# A nanobody interface on a Gemmatimonadota CAP domain

The surface covered by the nanobody (VHH) consisted of a β-strand and neighbouring helices and loops on a CAP domain-containing protein from a Gemmatimonadota bacterium. All structures and effects on binding described here came from computation, and none was measured.

Target: MRVGAWTRRATAVLLLFGVGALTGCRTAAPNSPGTPAPPPVDGALSGDPVAGACPSGRTQAAFEAINRLRSDRGLGALRPNTQLAAAAQGHARDLAEHGMRGHRGSDGSMPVERATRAGYRWTLVGENVAGGYSSPASVIGGWMASPPHRENLLQPGFREAGIAWADAGAPTGFVWVLVLGDRAGVPDGPLGCAG

Starting nanobody: QVQLQESGGGLVQAGGSLRLSCAASGNKYPLDERGWYRQAPGKEREFVAGIEGGSTKYADSVKGRFTISRDNAKNTVYLQMNSLKPEDTAVYYCAAFQAILIRFYWGQGTQVTVSS

Predicted structure:
């Protein structure tokens, strides 16, 4: 049985949500000795930028490839968002460090909890994950070849995204995480990094 | 496009009952998990109740008073709220999750006001 996003809430050090309604296994992770540094929690404060990275190098190329695919189909471009980038970066690192795959974090979190912790006030969130692709073109191609992942790339309602990768070493290689979102107040105009 | 439409909110006296509905439409794939969150003024949105495949879960503050249920034929979830307290005053949002897409949705919300 898969644990749903609604059923796992932590009261750990971060109290942005789940205050008073807590039963999640997530509460065990944040203060344990030897726990990896949490992703920057700047977005835990409302209004503050999250310390996730703007696209560069591989992540810039991936954004350009995704936005070309969307433009070719008459869809709006995805604007990079630093809060979604922080969520993607944290999950990619978590998967790589723990030899894990998929959408559930080592703390039991799902994408919506990670986006919320990063300060993203979403109305829509989706996530694509992949392992074993060494280039932006190959991971985007892999997602396009998979109907559920393609549906997320081409969903008209997403207006923002964050993408990250981490090197898990052999045999997995690179782990890629794309977090897609929409919220009130997404900026219009040329693609700049929001956050 | 997936749409979630809440209804059934309103003003009620403490001790009273309300039933919220959330009708979903436009989903190409099943909405595997459905749920309710609420947001009081100046507070963060918090979990209230969730349902997946017949299993239910509740926030401690509402256990025994609220019941979530689901009608798959109508693609609708319900929140029966009994023994309402002023502390239950909030905007109630329905939520849905599509496992195959790993995609999460909110509705637009419905106001519940419980007067003393």
């Amino acid at each position: 049985m898969r644990v749903g996003a609604w059923t796992r809430r932590a009261t750990a050090v971060l109290l942005l949500f789940g205050v008073g309604a807590l039963t999640g296994c997530r509460t065990a992770a944040p203060n344990s000795p030897g726990t990896p540094a949490p992703p920057p929690v700047d977005g835990a404060l409302s209004g503050d930028p999250v310390a996730g990275a703007c696209p560069s190098g591989r992540t810039q190329a991936a954004f350009e490839a995704i936005n070309r695919l969307r433009s070719d189909r008459g869809l709006g471009a995805l604007r990079p968002n630093t809060q979604l980038a922080a969520a993607a970066q944290g999950h990619a690192r978590d998967l790589a460090e723990h030899g894990m795959r998929g959408h559930r974090g080592s703390d039991g979190s799902m994408p919506v909890e990670r986006a919320t912790r990063a300060g993203y006030r979403w109305t829509l969130v989706g996530e694509n994950v992949a392992g074993g692709y060494s280039s932006p073109a190959s991971v985007i191609g892999g997602w396009m070849a998979s109907p559920p992942h393609r549906e997320n790339l081409l969903q008209p309602g997403f207006r923002e995204a964050g993408i990250a990768w981490a090197d898990a070493g052999a045999p997995t290689g690179f782990v890629w995480v794309l977090v897609l979102g929409d919220r009130a107040g997404v900026p219009d105009g040329p693609l700049g990094c929001a956050g | 496009q997936v749409q979630l439409q809440e209804s059934g909110g309103g003003l009620v006296q403490a001790g009273g009952s309300l039933r919220l509905s959330c009708a979903a439409s436009g989903n190409k794939y099943p909405l595997d998990e459905r749920g309710w969150y609420r947001q009081a003024p100046g507070k963060e949105r918090e979990f209230v109740a969730g349902i997946e495949g017949g299993s239910t879960k509740y926030a401690d503050s509402v256990k025994g008073r609220f019941t979530i249920s689901r009608d798959n034929a109508k693609n609708t979830v319900y929140l029966q709220m009994n023994s309402l307290k002023p502390e239950d005053t909030a905007v109630y949002y329905c939520a849905a999750f599509q496992a195959i897409l790993i995609r999460f949705y909110w509705g637009q919300g419905t106001q519940v006001t419980v007067s003393s």

Numbering is sequential along each chain, with no antibody scheme applied. The binder's CDR3 and adjoining framework initially paired, backbone to backbone, with target T123, V125 and E127, while CDR1 reached target E151. Each step was compared with the current lead, at first the starting nanobody. All swaps were in the binder.

## The CDR3 strand and its surroundings

Step 1 swapped F to W at position 104, where the phenyl ring lay against target M110, P111, V112, W122 and V125 and the backbone paired with V125. Predicted affinity was lower. The variant could not be placed reliably, leaving no contacts to explain the loss.

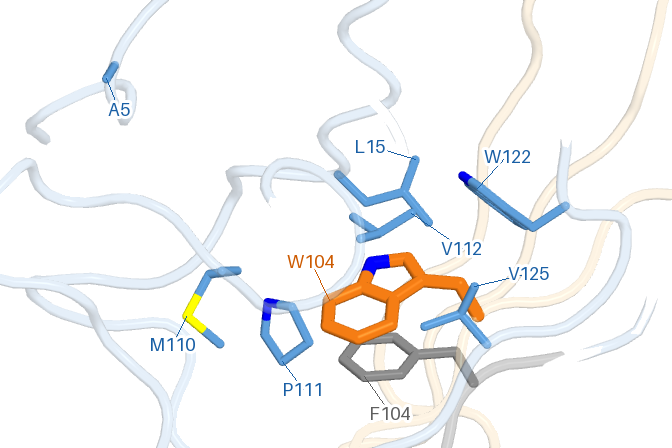
F to W at position 104 near target M110, V112 and W122, with the old side chain gray, the new one orange and the target blue. Each close-up shows one of several predicted models, with close polar atoms joined by dashes; some don't hold up in repeat predictions, and the text doesn't count them.

Step 2 changed F to Y at position 97, a CDR3 residue resting on target R2 and W6. Predicted affinity was higher, and the variant became the current lead. The binder shifted, and the tyrosine only grazed target M110, so its own contacts did not account for the gain.

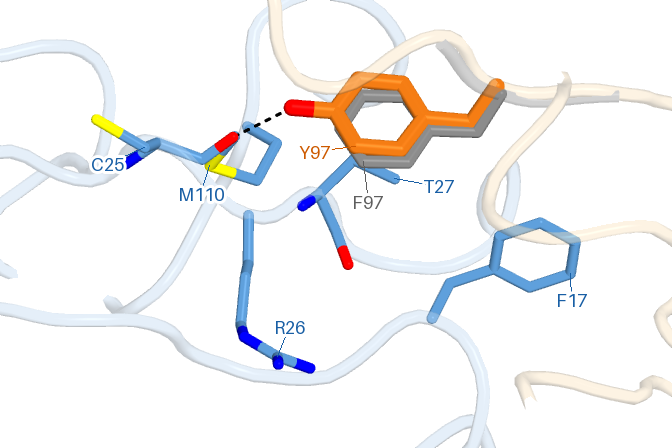
F to Y at position 97 near target F17, R26 and M110, with the old binder laid onto the new pose.

Step 3 combined I to H at position 100 with I to T at position 102. The first isoleucine touched target P148; the second touched target H103 and P111 and paired with the E127 backbone. The pair gave higher predicted affinity and was carried forward. In a shifted pose, the histidine merely brushed P148, while the threonine kept the pairing and hydrogen-bonded to target H103. Binder Y29 and E33 gained hydrogen bonds to target E151 and the G18 backbone, respectively. These polar contacts may have helped, but neither swap was isolated.

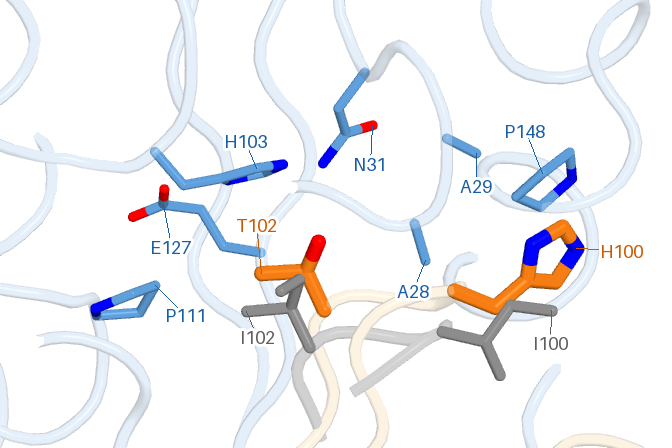
I to H at position 100 and I to T at position 102, with target H103, E127 and P148.

Step 4 swapped R to H at position 103. The arginine lay along target L124, Q155 and F158 and hydrogen-bonded to N152 and the E151 backbone. Predicted affinity was much lower, and no dependable pose emerged. Histidine, shorter and mostly neutral, probably could not span the nonpolar and polar partners.

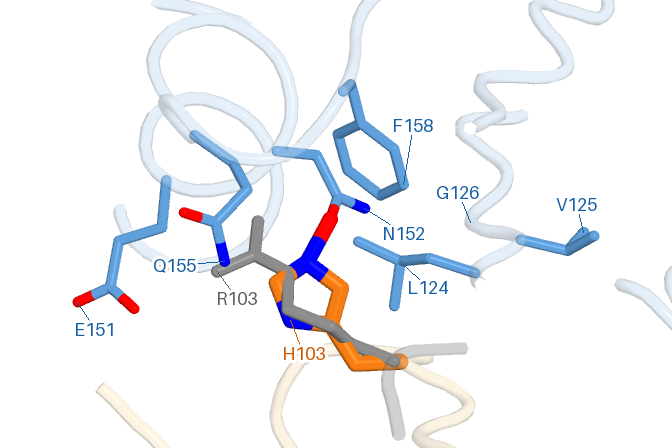
R to H at position 103, with target L124, E151, N152 and F158.

Step 5 paired R to M at position 34, a CDR1 residue grazing target L16, with Y to W at position 105, which rested on target L124. The result was far lower predicted affinity. The tryptophan still met L124 and the methionine made no lasting contact, but the binder moved and its E33 lost hydrogen bonds to the target F17 and G18 backbones. Responsibility could not be assigned to either swap.

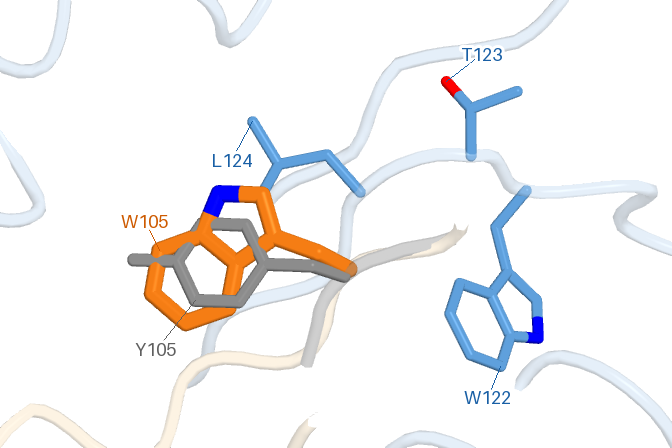
Y to W at position 105, with target W122, T123 and L124.

Step 6 introduced R to K at position 34, beside target L16, and R to I at position 103, where arginine bridged target L124, E151 and N152. Predicted affinity was much lower, with no reliable placement. Isoleucine has no side-chain hydrogen-bond donor, a plausible cause, although this step alone could not separate the swaps.

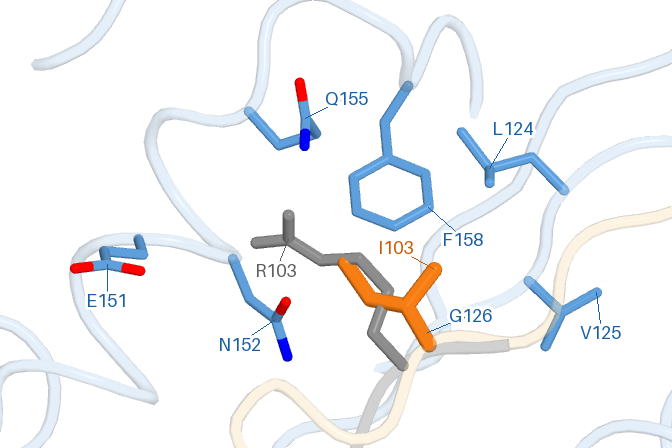
R to I at position 103, with target E151, N152 and Q155.

Step 7 changed F to Y at position 104, whose ring by then touched target F17 as well as the M110 and V112 patch. This variant had lower predicted affinity. The tyrosine retained P111, V112, W122 and V125 but lost F17 and M110, and the shifted binder's E33 parted from target F17 and G18. A hydroxyl may have been unwelcome in such nonpolar surroundings.

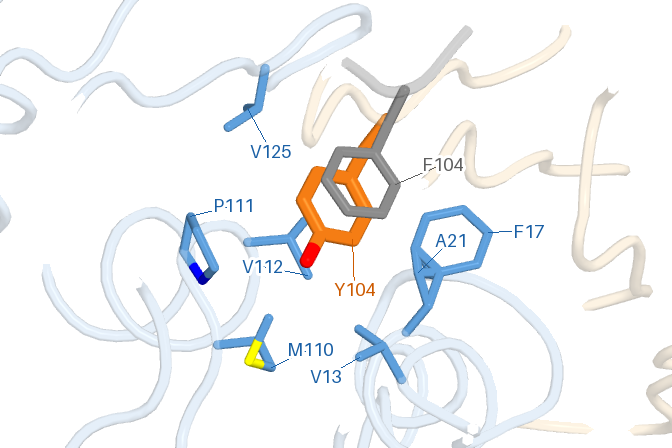
F to Y at position 104, with target F17, M110, P111 and V112.

## CDR1, CDR3 and the flanking helices

Step 8 made two swaps: K to I at position 28, which had a salt bridge to target E151, and L to I at position 101, which packed against target P148 and E151 and bonded through its backbone to N152. Predicted affinity was far lower, and the pose was uncertain. Either the missing charge or the altered branching could have been responsible.

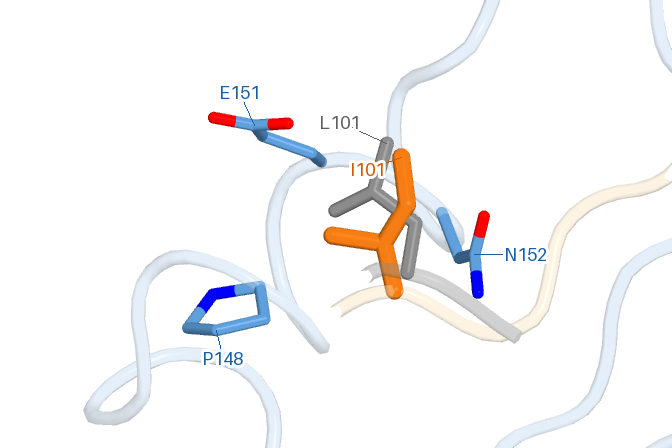
L to I at position 101, with target P148, E151 and N152.

Step 9 swapped H to A at position 100, at the edge of target P148, and T to A at position 102, the hydrogen-bond partner of target H103. Much lower predicted affinity followed, without a credible pose. Loss of the threonine hydroxyl was a reasonable suspect, though the histidine was removed too.

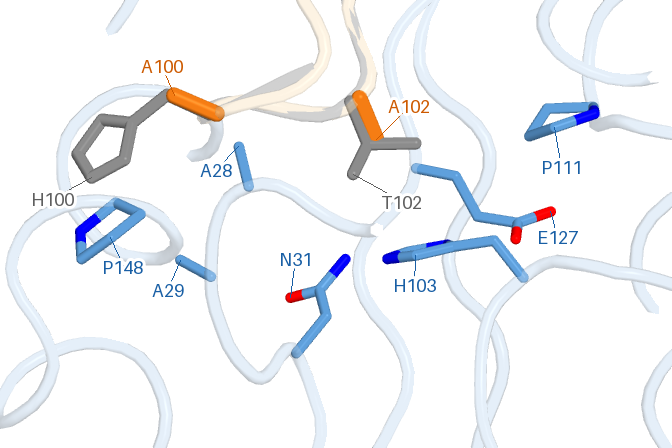
H to A at position 100 and T to A at position 102 near target H103 and P148, with the variant laid onto the earlier pose.

Step 10 tested R to I at position 103 alone, replacing the side chain that linked target L124 and F158 to E151 and N152. Predicted affinity was far lower, and no trustworthy pose was found. This swap could therefore account for step 6, and it suggested that nonpolar bulk was no substitute for arginine's reach and hydrogen bonds.

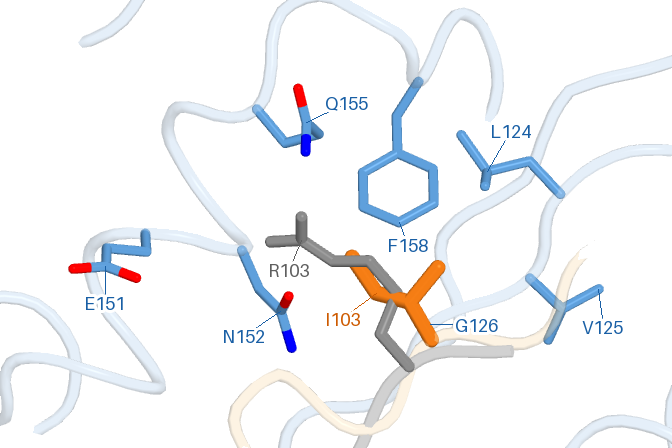
R to I at position 103, with target L124, N152 and F158.

Step 11 combined R to M at position 34, which skimmed target L16, with F to W at position 104, on the target's nonpolar patch around V112. Predicted affinity was much higher, and both swaps entered the current lead. In a shifted pose, the tryptophan covered target M110, P111, V112, W122 and V125 and kept the backbone pairing. The methionine had no persistent contact, and binder E33 lost its bond to target G18. The larger ring may have covered the patch better, but each swap had appeared in a less favorable variant (steps 1 and 5), so the benefit apparently depended on context.

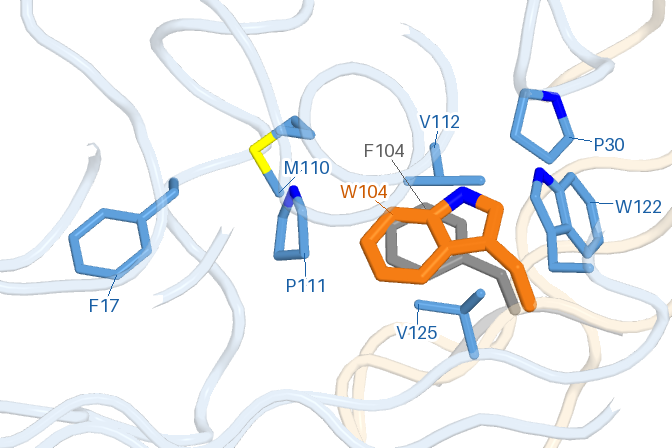
F to W at position 104, with target M110, P111, V112, W122 and V125.

## The periphery and the central contacts

Step 12 changed S to G at position 55, a CDR2 site with no regular target contact, and L to M at position 101, against target P148 and E151. Predicted affinity was much lower, and the binder had no dependable position. Both swaps added flexibility, which may have loosened the fit.

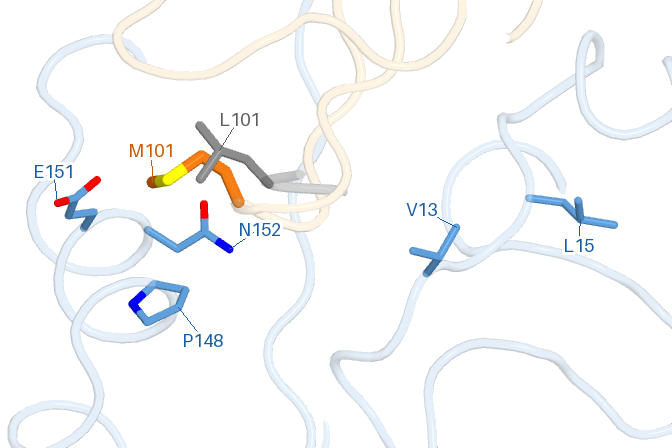
L to M at position 101, with target P148, E151 and N152.

Step 13 joined E to Q at position 52, which lacked a stable target contact, with Y to D at position 105, which lay on target L124. The variant showed far lower predicted affinity and no convincing pose. A small charged side chain would be a poor partner for leucine, although that swap was not tested alone.

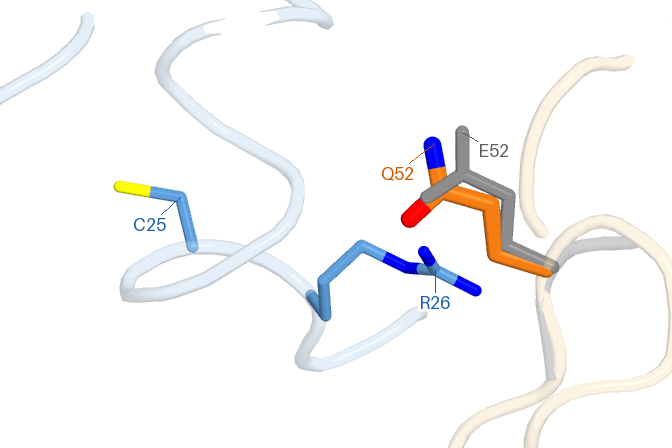
E to Q at position 52 near target C25 and R26, with the variant laid onto the earlier pose.

Step 14 swapped M to A at position 34 and A to P at position 99; neither residue consistently touched the target. Predicted affinity was much lower, with the placement unresolved. Contacts offered no explanation, but proline may have distorted CDR3, or the smaller residue 34 may have weakened internal packing.

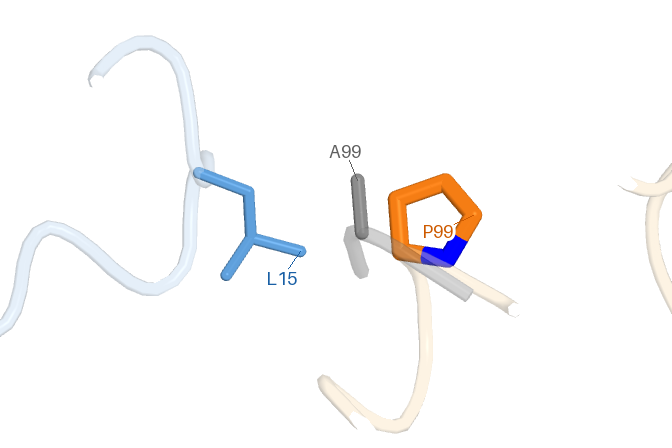
A to P at position 99 near target L15, with the variant laid onto the earlier pose.

Step 15 introduced S to D at position 55 and A to P at position 96, both without sustained target contacts. For this pair, predicted affinity was far lower and the pose unreliable. Proline lacks a backbone NH and might have disrupted the strand entering CDR3, though the added charge could also have mattered.

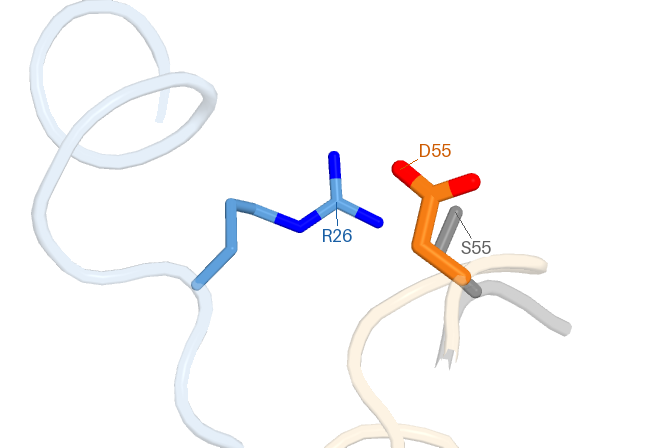
S to D at position 55 near target R26, with the variant laid onto the earlier pose.

Step 16 changed Y to I at position 29, where the tyrosine packed against and hydrogen-bonded to target E151. Predicted affinity was much lower. The isoleucine made no lasting contact, and although binder H100 settled onto target P148 in the shifted pose, binder K28 lost its salt bridge. The tyrosine probably helped hold CDR1 against E151.

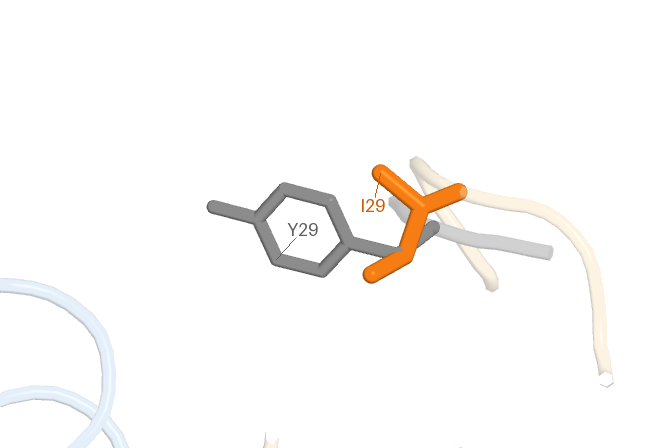
Y to I at position 29, with the old binder laid onto the new pose and no target residue near enough to draw.

Step 17 paired T to A at position 102, bonded to target H103, with W to Y at position 104, on the target patch around M110. Far lower predicted affinity resulted, and the binder could not be placed with confidence. Both the lost hydrogen bond and a hydroxyl on the nonpolar patch were plausible causes, consistent with steps 9 and 7.

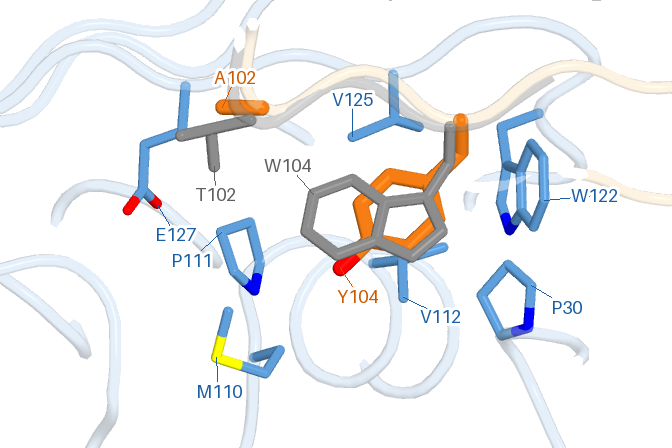
T to A at position 102 and W to Y at position 104 near target M110, V125 and E127, with the variant laid onto the earlier pose.

Step 18 tested L to M at position 101 alone, at the contact with target P148, E151 and N152. Predicted affinity was much lower, with no reliable pose, so this swap could by itself explain step 12. Leucine's branched shape probably fitted this helix better than a flexible, unbranched chain.

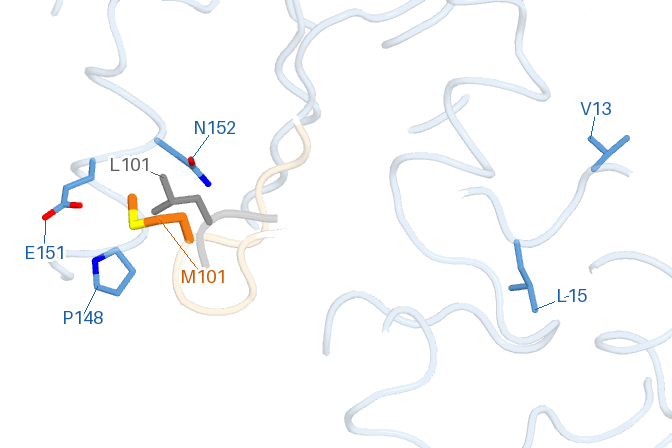
L to M at position 101, with target L15, P148, E151 and N152.

## The interface as a whole

The best design came from step 11 and carried M34, Y97, H100, T102 and W104. Its predicted affinity was much higher than that of the starting nanobody, and its interface was modelled with confidence.

Final nanobody: QVQLQESGGGLVQAGGSLRLSCAASGNKYPLDEMGWYRQAPGKEREFVAGIEGGSTKYADSVKGRFTISRDNAKNTVYLQMNSLKPEDTAVYYCAAYQAHLTRWYWGQGTQVTVSS

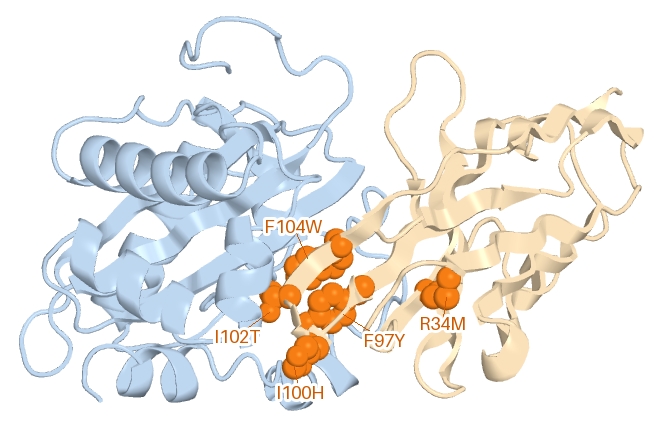
The final complex, with the target pale blue, the binder pale orange and the side chains that differ from the start as orange spheres.

The predictions favored a strand in which binder positions 102, 104 and 106 paired with the backbone of target E127, V125 and T123. Along it, the preferred binder side chains were leucine at 101 against target P148, a small hydroxyl-bearing residue at 102 beside target H103, and arginine at 103 reaching target E151 and N152. Position 104 suited a large, mostly nonpolar ring, with tryptophan favored only in the later background containing M34. Binder Y105 covered target L124, and W106 rested on target W122 and T123.

At the edges, binder K28 and Y29 supplied a positive charge and an aromatic hydrogen-bond donor for target E151, while framework E44 and R45 met target R121 and the W122 backbone.

On single-swap evidence, the predictions disfavored isoleucine at 29, methionine at 101, histidine or isoleucine at 103, and tyrosine at 104. Paired swaps argued more tentatively against removing the charge at 28, alanine at 102, aspartate or tryptophan at 105, and proline at 96 or 99.